A tyrosine lies amid the binding site on the co-chaperone HscB of Buchnera aphidicola subsp. Acyrthosiphon pisum, surrounded by a helical surface of nonpolar side chains with charged ones at its edges. A 77-residue minibinder was varied against this site, each step starting from the best design so far, the current lead. Nothing was measured in a laboratory: all structures and outcomes were computed.

Target sequence: MNYFTLFDLPRKFNIDKKLLSQNFYKLQLKFHPDLFINDSESKKKIILEKSIQINKGYKTLKNFLNRAIYFLCLNGYEVKKETLLLKNNDFLIRYFSLYEQLDNLKENNFNKKELNNLEQIIQKKIIYCKKKIELEFEKTRYKKVIKIISELLFFEKIKDVLKKEYNIYLSQIN

Starting binder: MTVKEIEFMKAVIYARMVLDGIKNISESKKKAFLNATPEEQKAAIEKAKNMSKEEFAQFGLKYFIEEVEIREKLLAQ

Structure prediction before any mutation:
Amino acid sequence: MNYFTLFDLPRKFNIDKKLLSQNFYKLQLKFHPDLFINDSESKKKIILEKSIQINKGYKTLKNFLNRAIYFLCLNGYEVKKETLLLKNNDFLIRYFSLYEQLDNLKENNFNKKELNNLEQIIQKKIIYCKKKIELEFEKTRYKKVIKIISELLFFEKIKDVLKKEYNIYLSQIN
Amino acid sequence: MTVKEIEFMKAVIYARMVLDGIKNISESKKKAFLNATPEEQKAAIEKAKNMSKEEFAQFGLKYFIEEVEIREKLLAQ
């Protein structure tokens, strides 16, 4: 069926994460393979497959981006992360200066004020993208959501690279 | 991707940023271009001239991702 039905959630992008976790826990208790150790091999296989489905569904719905892609798929929009960045070139051009800010940080030994400023800029953009995705899903504007997801992917990637670069820097000065 | 290939990508990005009139270019990219051989500089300029805005945006993103991944691999050794 679908993961919203599996976890007894309304079919809406905006979910109650506490309810998701509670329903995941109930399903794990009901279908844990250890509870069926003395059952037939065919029943143990069915239970294992169900447990895998439960775990996969939880991981998908728990994560904002994976939930967004999954919900788009349910509404007839197949989305691949690799191609999303390729489709928003005007956005990539406008935000090229963030690449340069990161390079400048590497060249000035990660000045604390500049690092904090860049982290705040990136985080504010991520928060804005997430809020806008939630709003546009409520309006059923799925094509607009896809565009904003490409923006979110870009900022998440920059955040990841900045974190990696800072960790590399720290490893070199200790 | 190799360190030498990353240096060429920096040189291409530098050349394109200069052609587009961008002024605040990192020293790392500037050095990659200036330290390249004349043959490599010519290749970088040609590559930069022939990329569309779309191709350049994707080229820059690839560089951004690949550069940190290579350095992580080197640190893991």

Below, residues numbered up to 77 belong to the binder, and all higher numbers to the target.

## Step 1: L61F

Leu61, on the binder's fourth helix, rested against the target's Leu85. For L61F, binding was expected to rise, and the variant became the current lead. Phe61 kept Leu85 and also reached Leu86, Leu92, Tyr99 and Phe154, suggesting that the ring filled a nonpolar hollow that leucine had left partly empty.

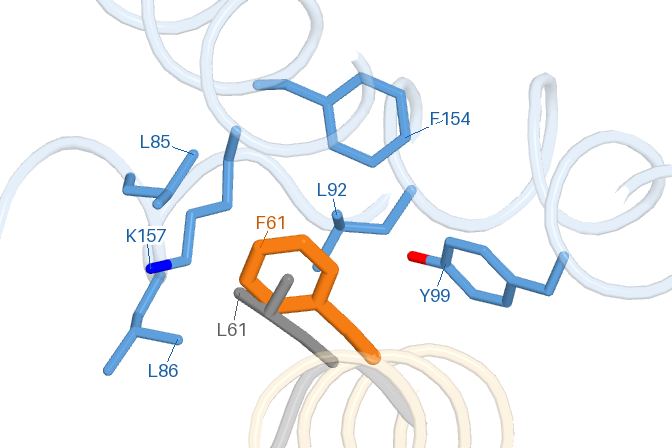
L61F, with the old side chain gray, the new one orange, and target residues including Leu85, Leu92, Tyr99 and Phe154 blue. Only one of the repeated predictions is pictured each time, with dashes for its possible hydrogen bonds; only those that persist from model to model count as bonds in the text.

## Step 2: F61A and F64G

F61A and F64G removed both that ring and Phe64, which lay against Tyr99, Leu102, Ile158 and Val161. Introduced together, they were predicted to impair binding severely and were discarded. The binder could no longer be placed reliably, probably because so much nonpolar surface was gone, though neither swap could be blamed alone.

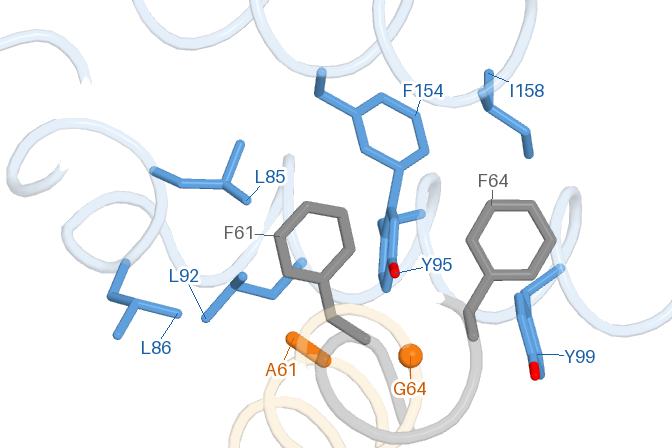
F61A and F64G, with target residues including Leu85, Tyr99, Phe154 and Ile158.

## Step 3: G60M

G60M gave a side chain to a glycine that only grazed Phe96 and Tyr99. The computed result was a slight gain over the current lead, and the swap was kept. Met60 lay against both target rings, plausibly covering exposed aromatic surface while also suiting the fourth helix better than glycine.

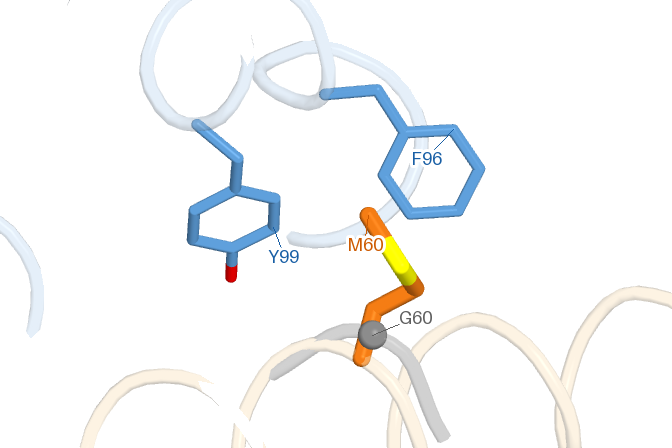
G60M beside the target's Phe96 and Tyr99.

## Step 4: R71V

R71V replaced an arginine, late in the fourth helix, that paired with Glu165, touched Ile168 and sat near the like-charged Lys106. The predicted outcome was a loss of binding, so Arg71 stayed. Valine retained only the Ile168 contact, implying that the salt bridge was worth more than relief from the nearby positive charge.

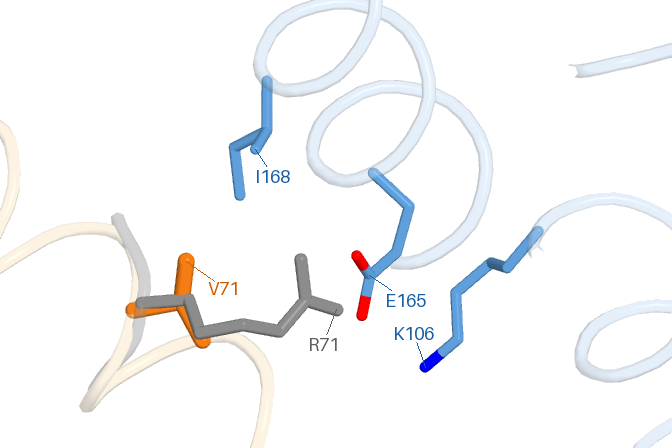
R71V with the target's Lys106, Glu165 and Ile168.

## Step 5: I22K

I22K altered a binder loop residue that had no lasting contact with HscB. In the prediction, the variant performed better than the current lead and replaced it. Lys22 formed a salt bridge with Glu100, apparently giving the loop a hold on the site's acidic edge.

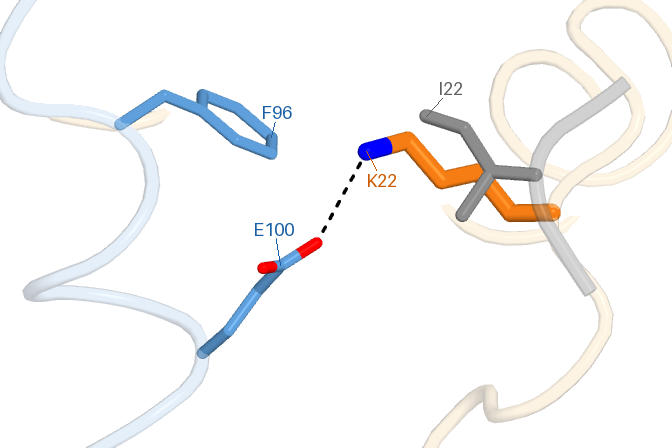
I22K near the target's Phe96 and Glu100.

## Step 6: K22Y

K22Y exchanged that partner of Glu100 for an uncharged ring. Binding was expected to fall, and lysine was retained. Tyr22 leaned on Phe96 and Glu100, but this packing seemed a poor substitute for pairing opposite charges.

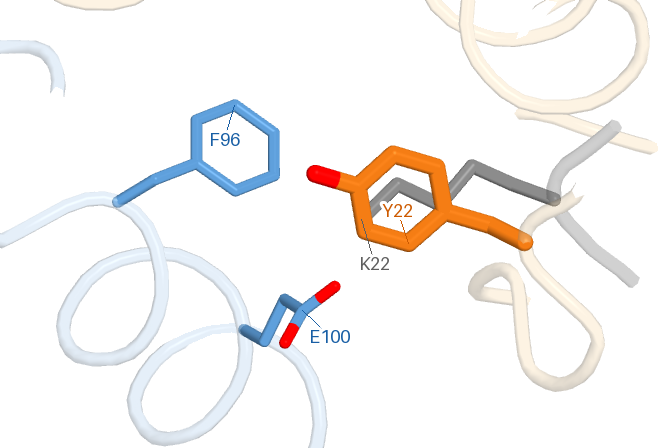
K22Y near the target's Phe96 and Glu100.

## Step 7: E27R

E27R reversed the charge of a second-helix residue whose backbone was hydrogen-bonded to Glu107. In this binder, the swap had no real effect on predicted binding and was not adopted. Arg27 kept that bond and added packing, another hydrogen bond and a salt bridge, all with Glu107. Competition from water may have offset their value.

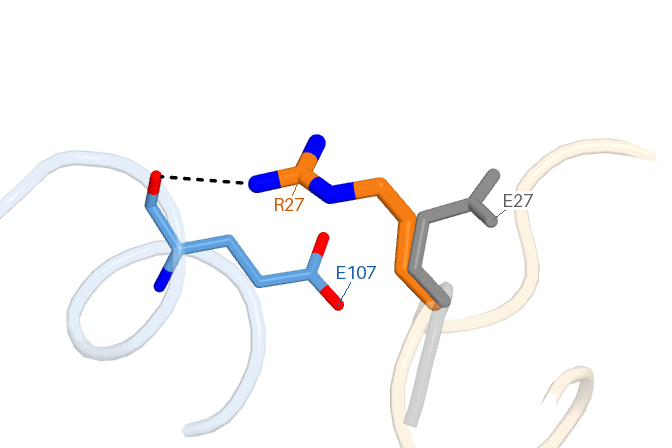
E27R beside the target's Glu107.

## Step 8: Q58E and F64I

Q58E and F64I came together on the fourth helix, where Gln58 hydrogen-bonded to Asn89 and the Leu86 backbone, and Phe64 now touched Tyr99, Leu102 and Asp103. The computed result was a gain in binding, and both were carried forward. Glu58 kept the Asn89 bond and Ile64 the Tyr99 contact, while Phe61 picked up Leu92 and Ile158. That ring may have settled more snugly, but this step could not apportion the credit.

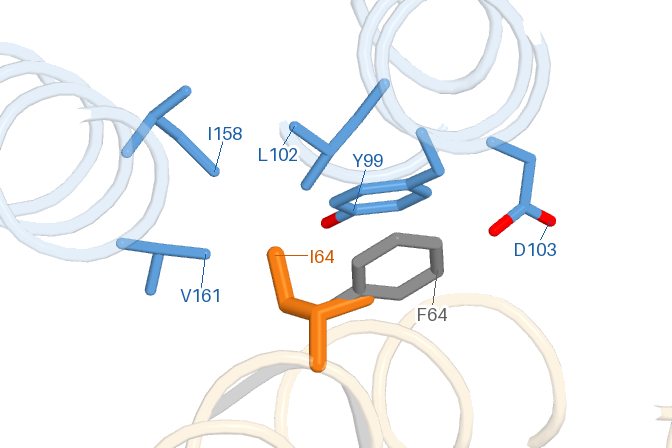
F64I among the target's Tyr99, Leu102, Asp103, Ile158 and Val161.

## Step 9: K22I

K22I put the original isoleucine in place of the lysine paired with Glu100. The outcome was a large loss of predicted binding, and Lys22 stayed. Ile22 again found no stable partner, reinforcing the inference that a positive charge near Glu100 mattered.

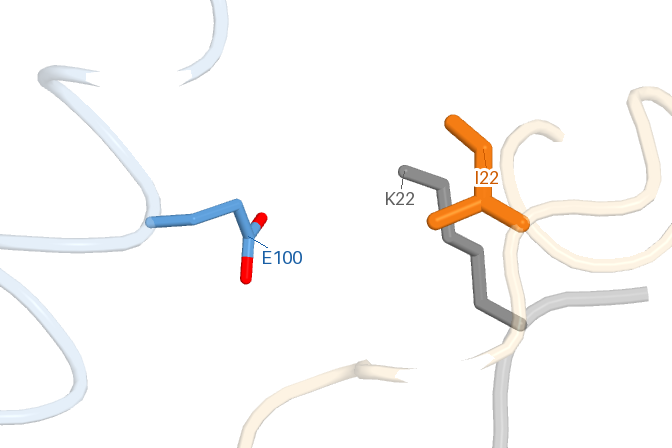
K22I near the target's Glu100.

## Step 10: I64W

I64W placed the largest side chain where isoleucine touched Tyr99. As modelled, the variant performed far worse than the current lead and was dropped. Trp64 reached Tyr99, Leu102, Asp103 and Lys106, but Phe61 lost Leu92 and Glu27 lost its backbone bond to Glu107. The bulky ring probably disturbed the binder's seating.

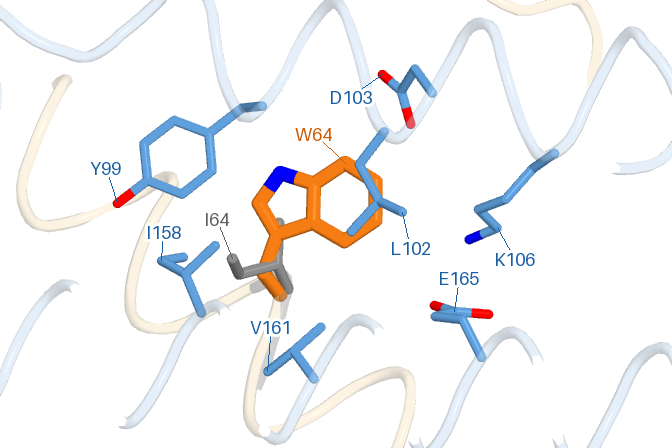
I64W with target residues including Tyr99, Leu102, Asp103 and Lys106.

## Step 11: S26R

S26R lengthened a loop serine that only brushed Glu107. Binding was expected to fall slightly, so serine remained. Arg26 formed a salt bridge with Glu107, hydrogen-bonded to Asn104 and touched Asp103. Losses elsewhere perhaps outweighed these additions: Glu27 gave up its backbone bond, and Phe61 parted from Leu92 and Tyr99.

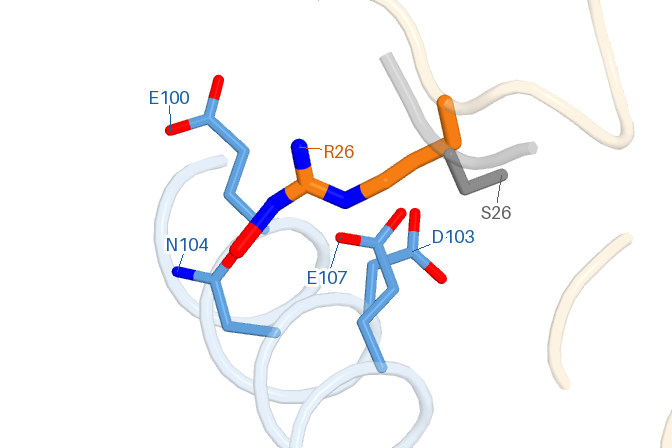
S26R with the target's Glu100, Asp103, Asn104 and Glu107.

## Step 12: I70L and R71K

I70L and R71K changed neighbours on the fourth helix: Ile70 had no regular target partner, while Arg71 engaged Glu165 and Ile168 near Lys106. Together they improved predicted binding and entered the current lead. The new residues behaved like the old, while elsewhere Ile64 gained Leu102 and Glu69 lost a salt bridge to Lys164. These contacts did not clearly explain the gain or single out either swap.

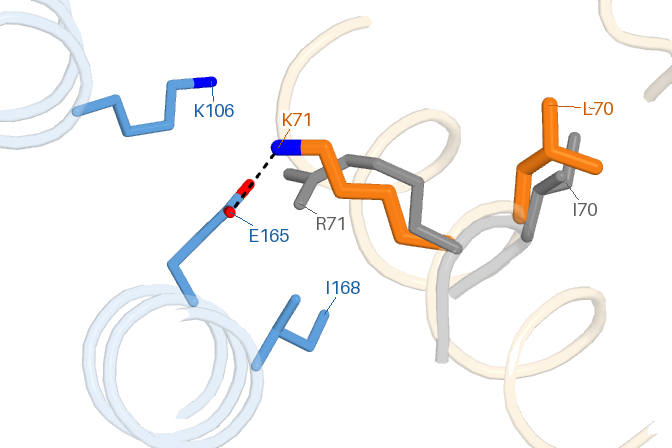
I70L and R71K with the target's Lys106, Glu165 and Ile168.

## Step 13: I64G

I64G removed a side chain by then nestled against Tyr99, Leu102 and Val161. The computed result was a large loss relative to the current lead, which kept Ile64. Gly64 scarcely reached Tyr99 and Val161, likely leaving a cavity and perhaps loosening the helix.

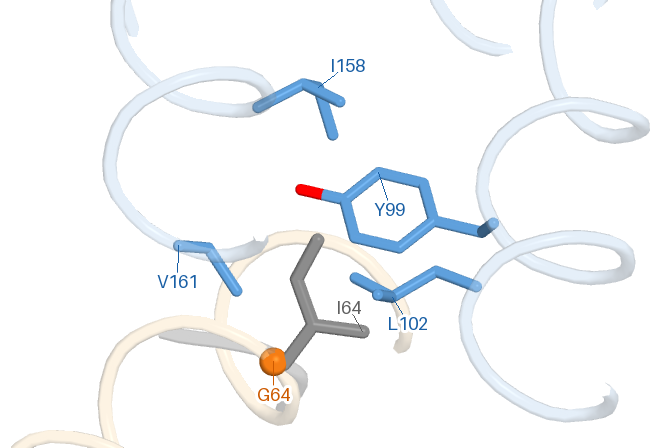
I64G among the target's Tyr99, Leu102, Ile158 and Val161.

## Step 14: M60R

M60R introduced a charge where methionine covered Phe96 and Tyr99. The predicted outcome was no real change in binding, and Met60 stayed. Arg60 still lay against both rings and paired with Glu100, but Lys22 lost its own bridge to that glutamate. One salt bridge had apparently been traded for another.

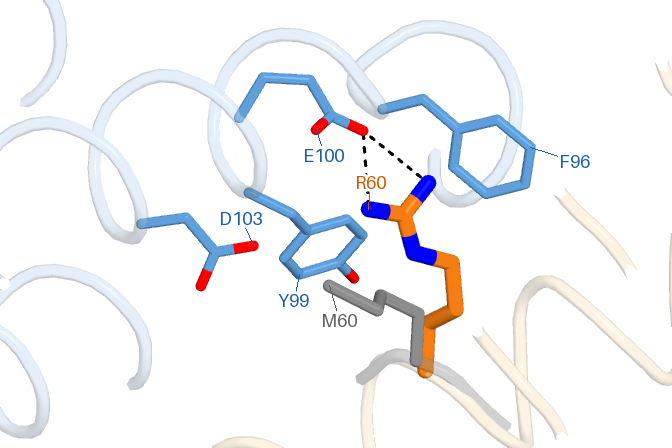
M60R with the target's Phe96, Tyr99, Glu100 and Asp103.

## Step 15: E27K and F61A

E27K changed the residue whose backbone bonded to Glu107, and F61A removed the ring set among Leu85, Leu92, Tyr99, Phe154, Lys157 and Ile158. The variant was predicted to perform far worse than the current lead and was set aside. No dependable bound arrangement emerged. F61A was the likelier cause, given step 2 and the tolerance of arginine at position 27, but it was never tested alone.

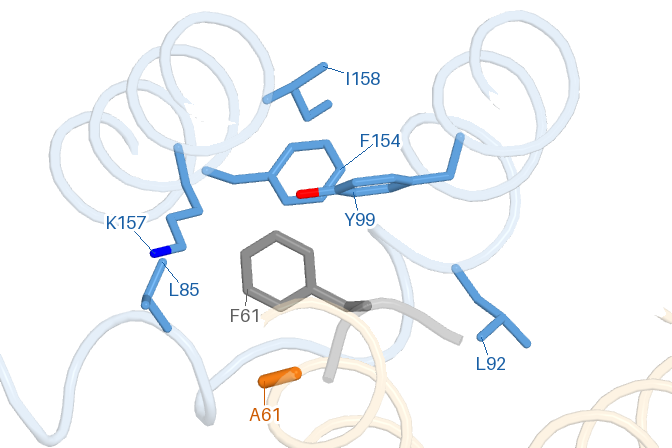
F61A with target residues including Leu85, Leu92, Tyr99 and Phe154.

## Step 16: I64F

I64F restored phenylalanine where isoleucine touched Tyr99, Leu102 and Val161. Binding was expected to hold, and the current lead was unchanged. Phe64 met Tyr99, Leu102 and Asp103, so either side chain seemed to fill the space adequately. This hinted that Q58E had contributed in step 8, although the binder had since changed.

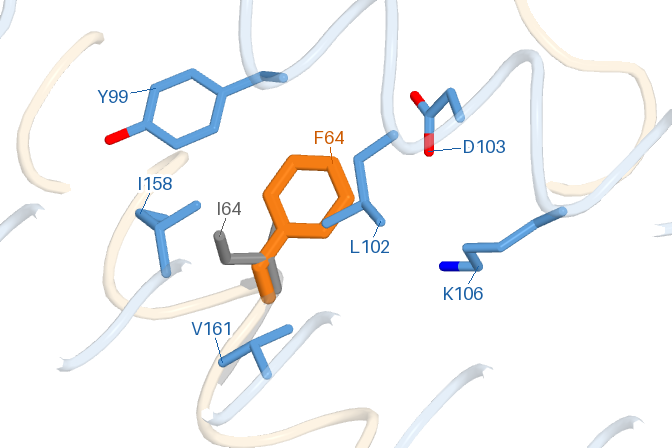
I64F with target residues including Tyr99, Leu102, Asp103 and Val161.

## What the predictions favored

The best design emerged from step 12. It carried I22K, Q58E, G60M, L61F, F64I, I70L and R71K, and was predicted to bind far better than the start, with a confidently modelled interface.

Final binder: MTVKEIEFMKAVIYARMVLDGKKNISESKKKAFLNATPEEQKAAIEKAKNMSKEEFAEFMFKYIIEEVELKEKLLAQ

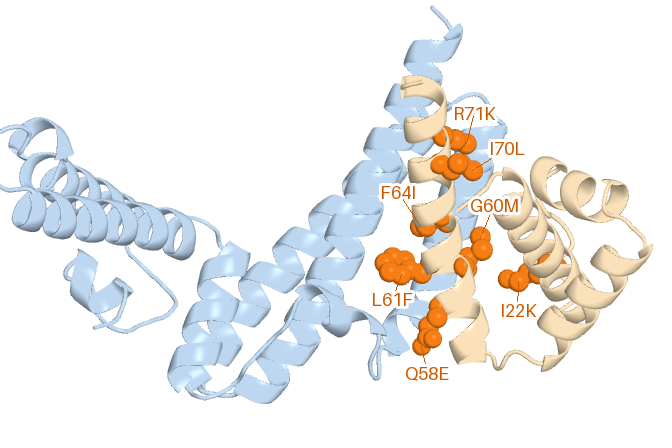
The final complex, with the target pale blue, the binder pale orange and side chains that differ from the start as orange spheres.

The predictions favored a nonpolar helix face laid around the target's Tyr99. On the binder, this meant phenylalanine at position 61 and a substantial hydrophobic residue, isoleucine or phenylalanine, at 64. A long side chain at 60, covering Phe96 and Tyr99, added a little. Around this core, they favored positive charges facing the target's glutamates: lysine at 22 for Glu100, and lysine or arginine at 71 for Glu165.

The changes to avoid were stripping the core to alanine or glycine, crowding position 64 with tryptophan, and removing the charge at 22 or 71. Arginine at 26, 27 or 60 made new salt bridges without improving predicted binding, so an added contact was best judged alongside what happened across the rest of the interface.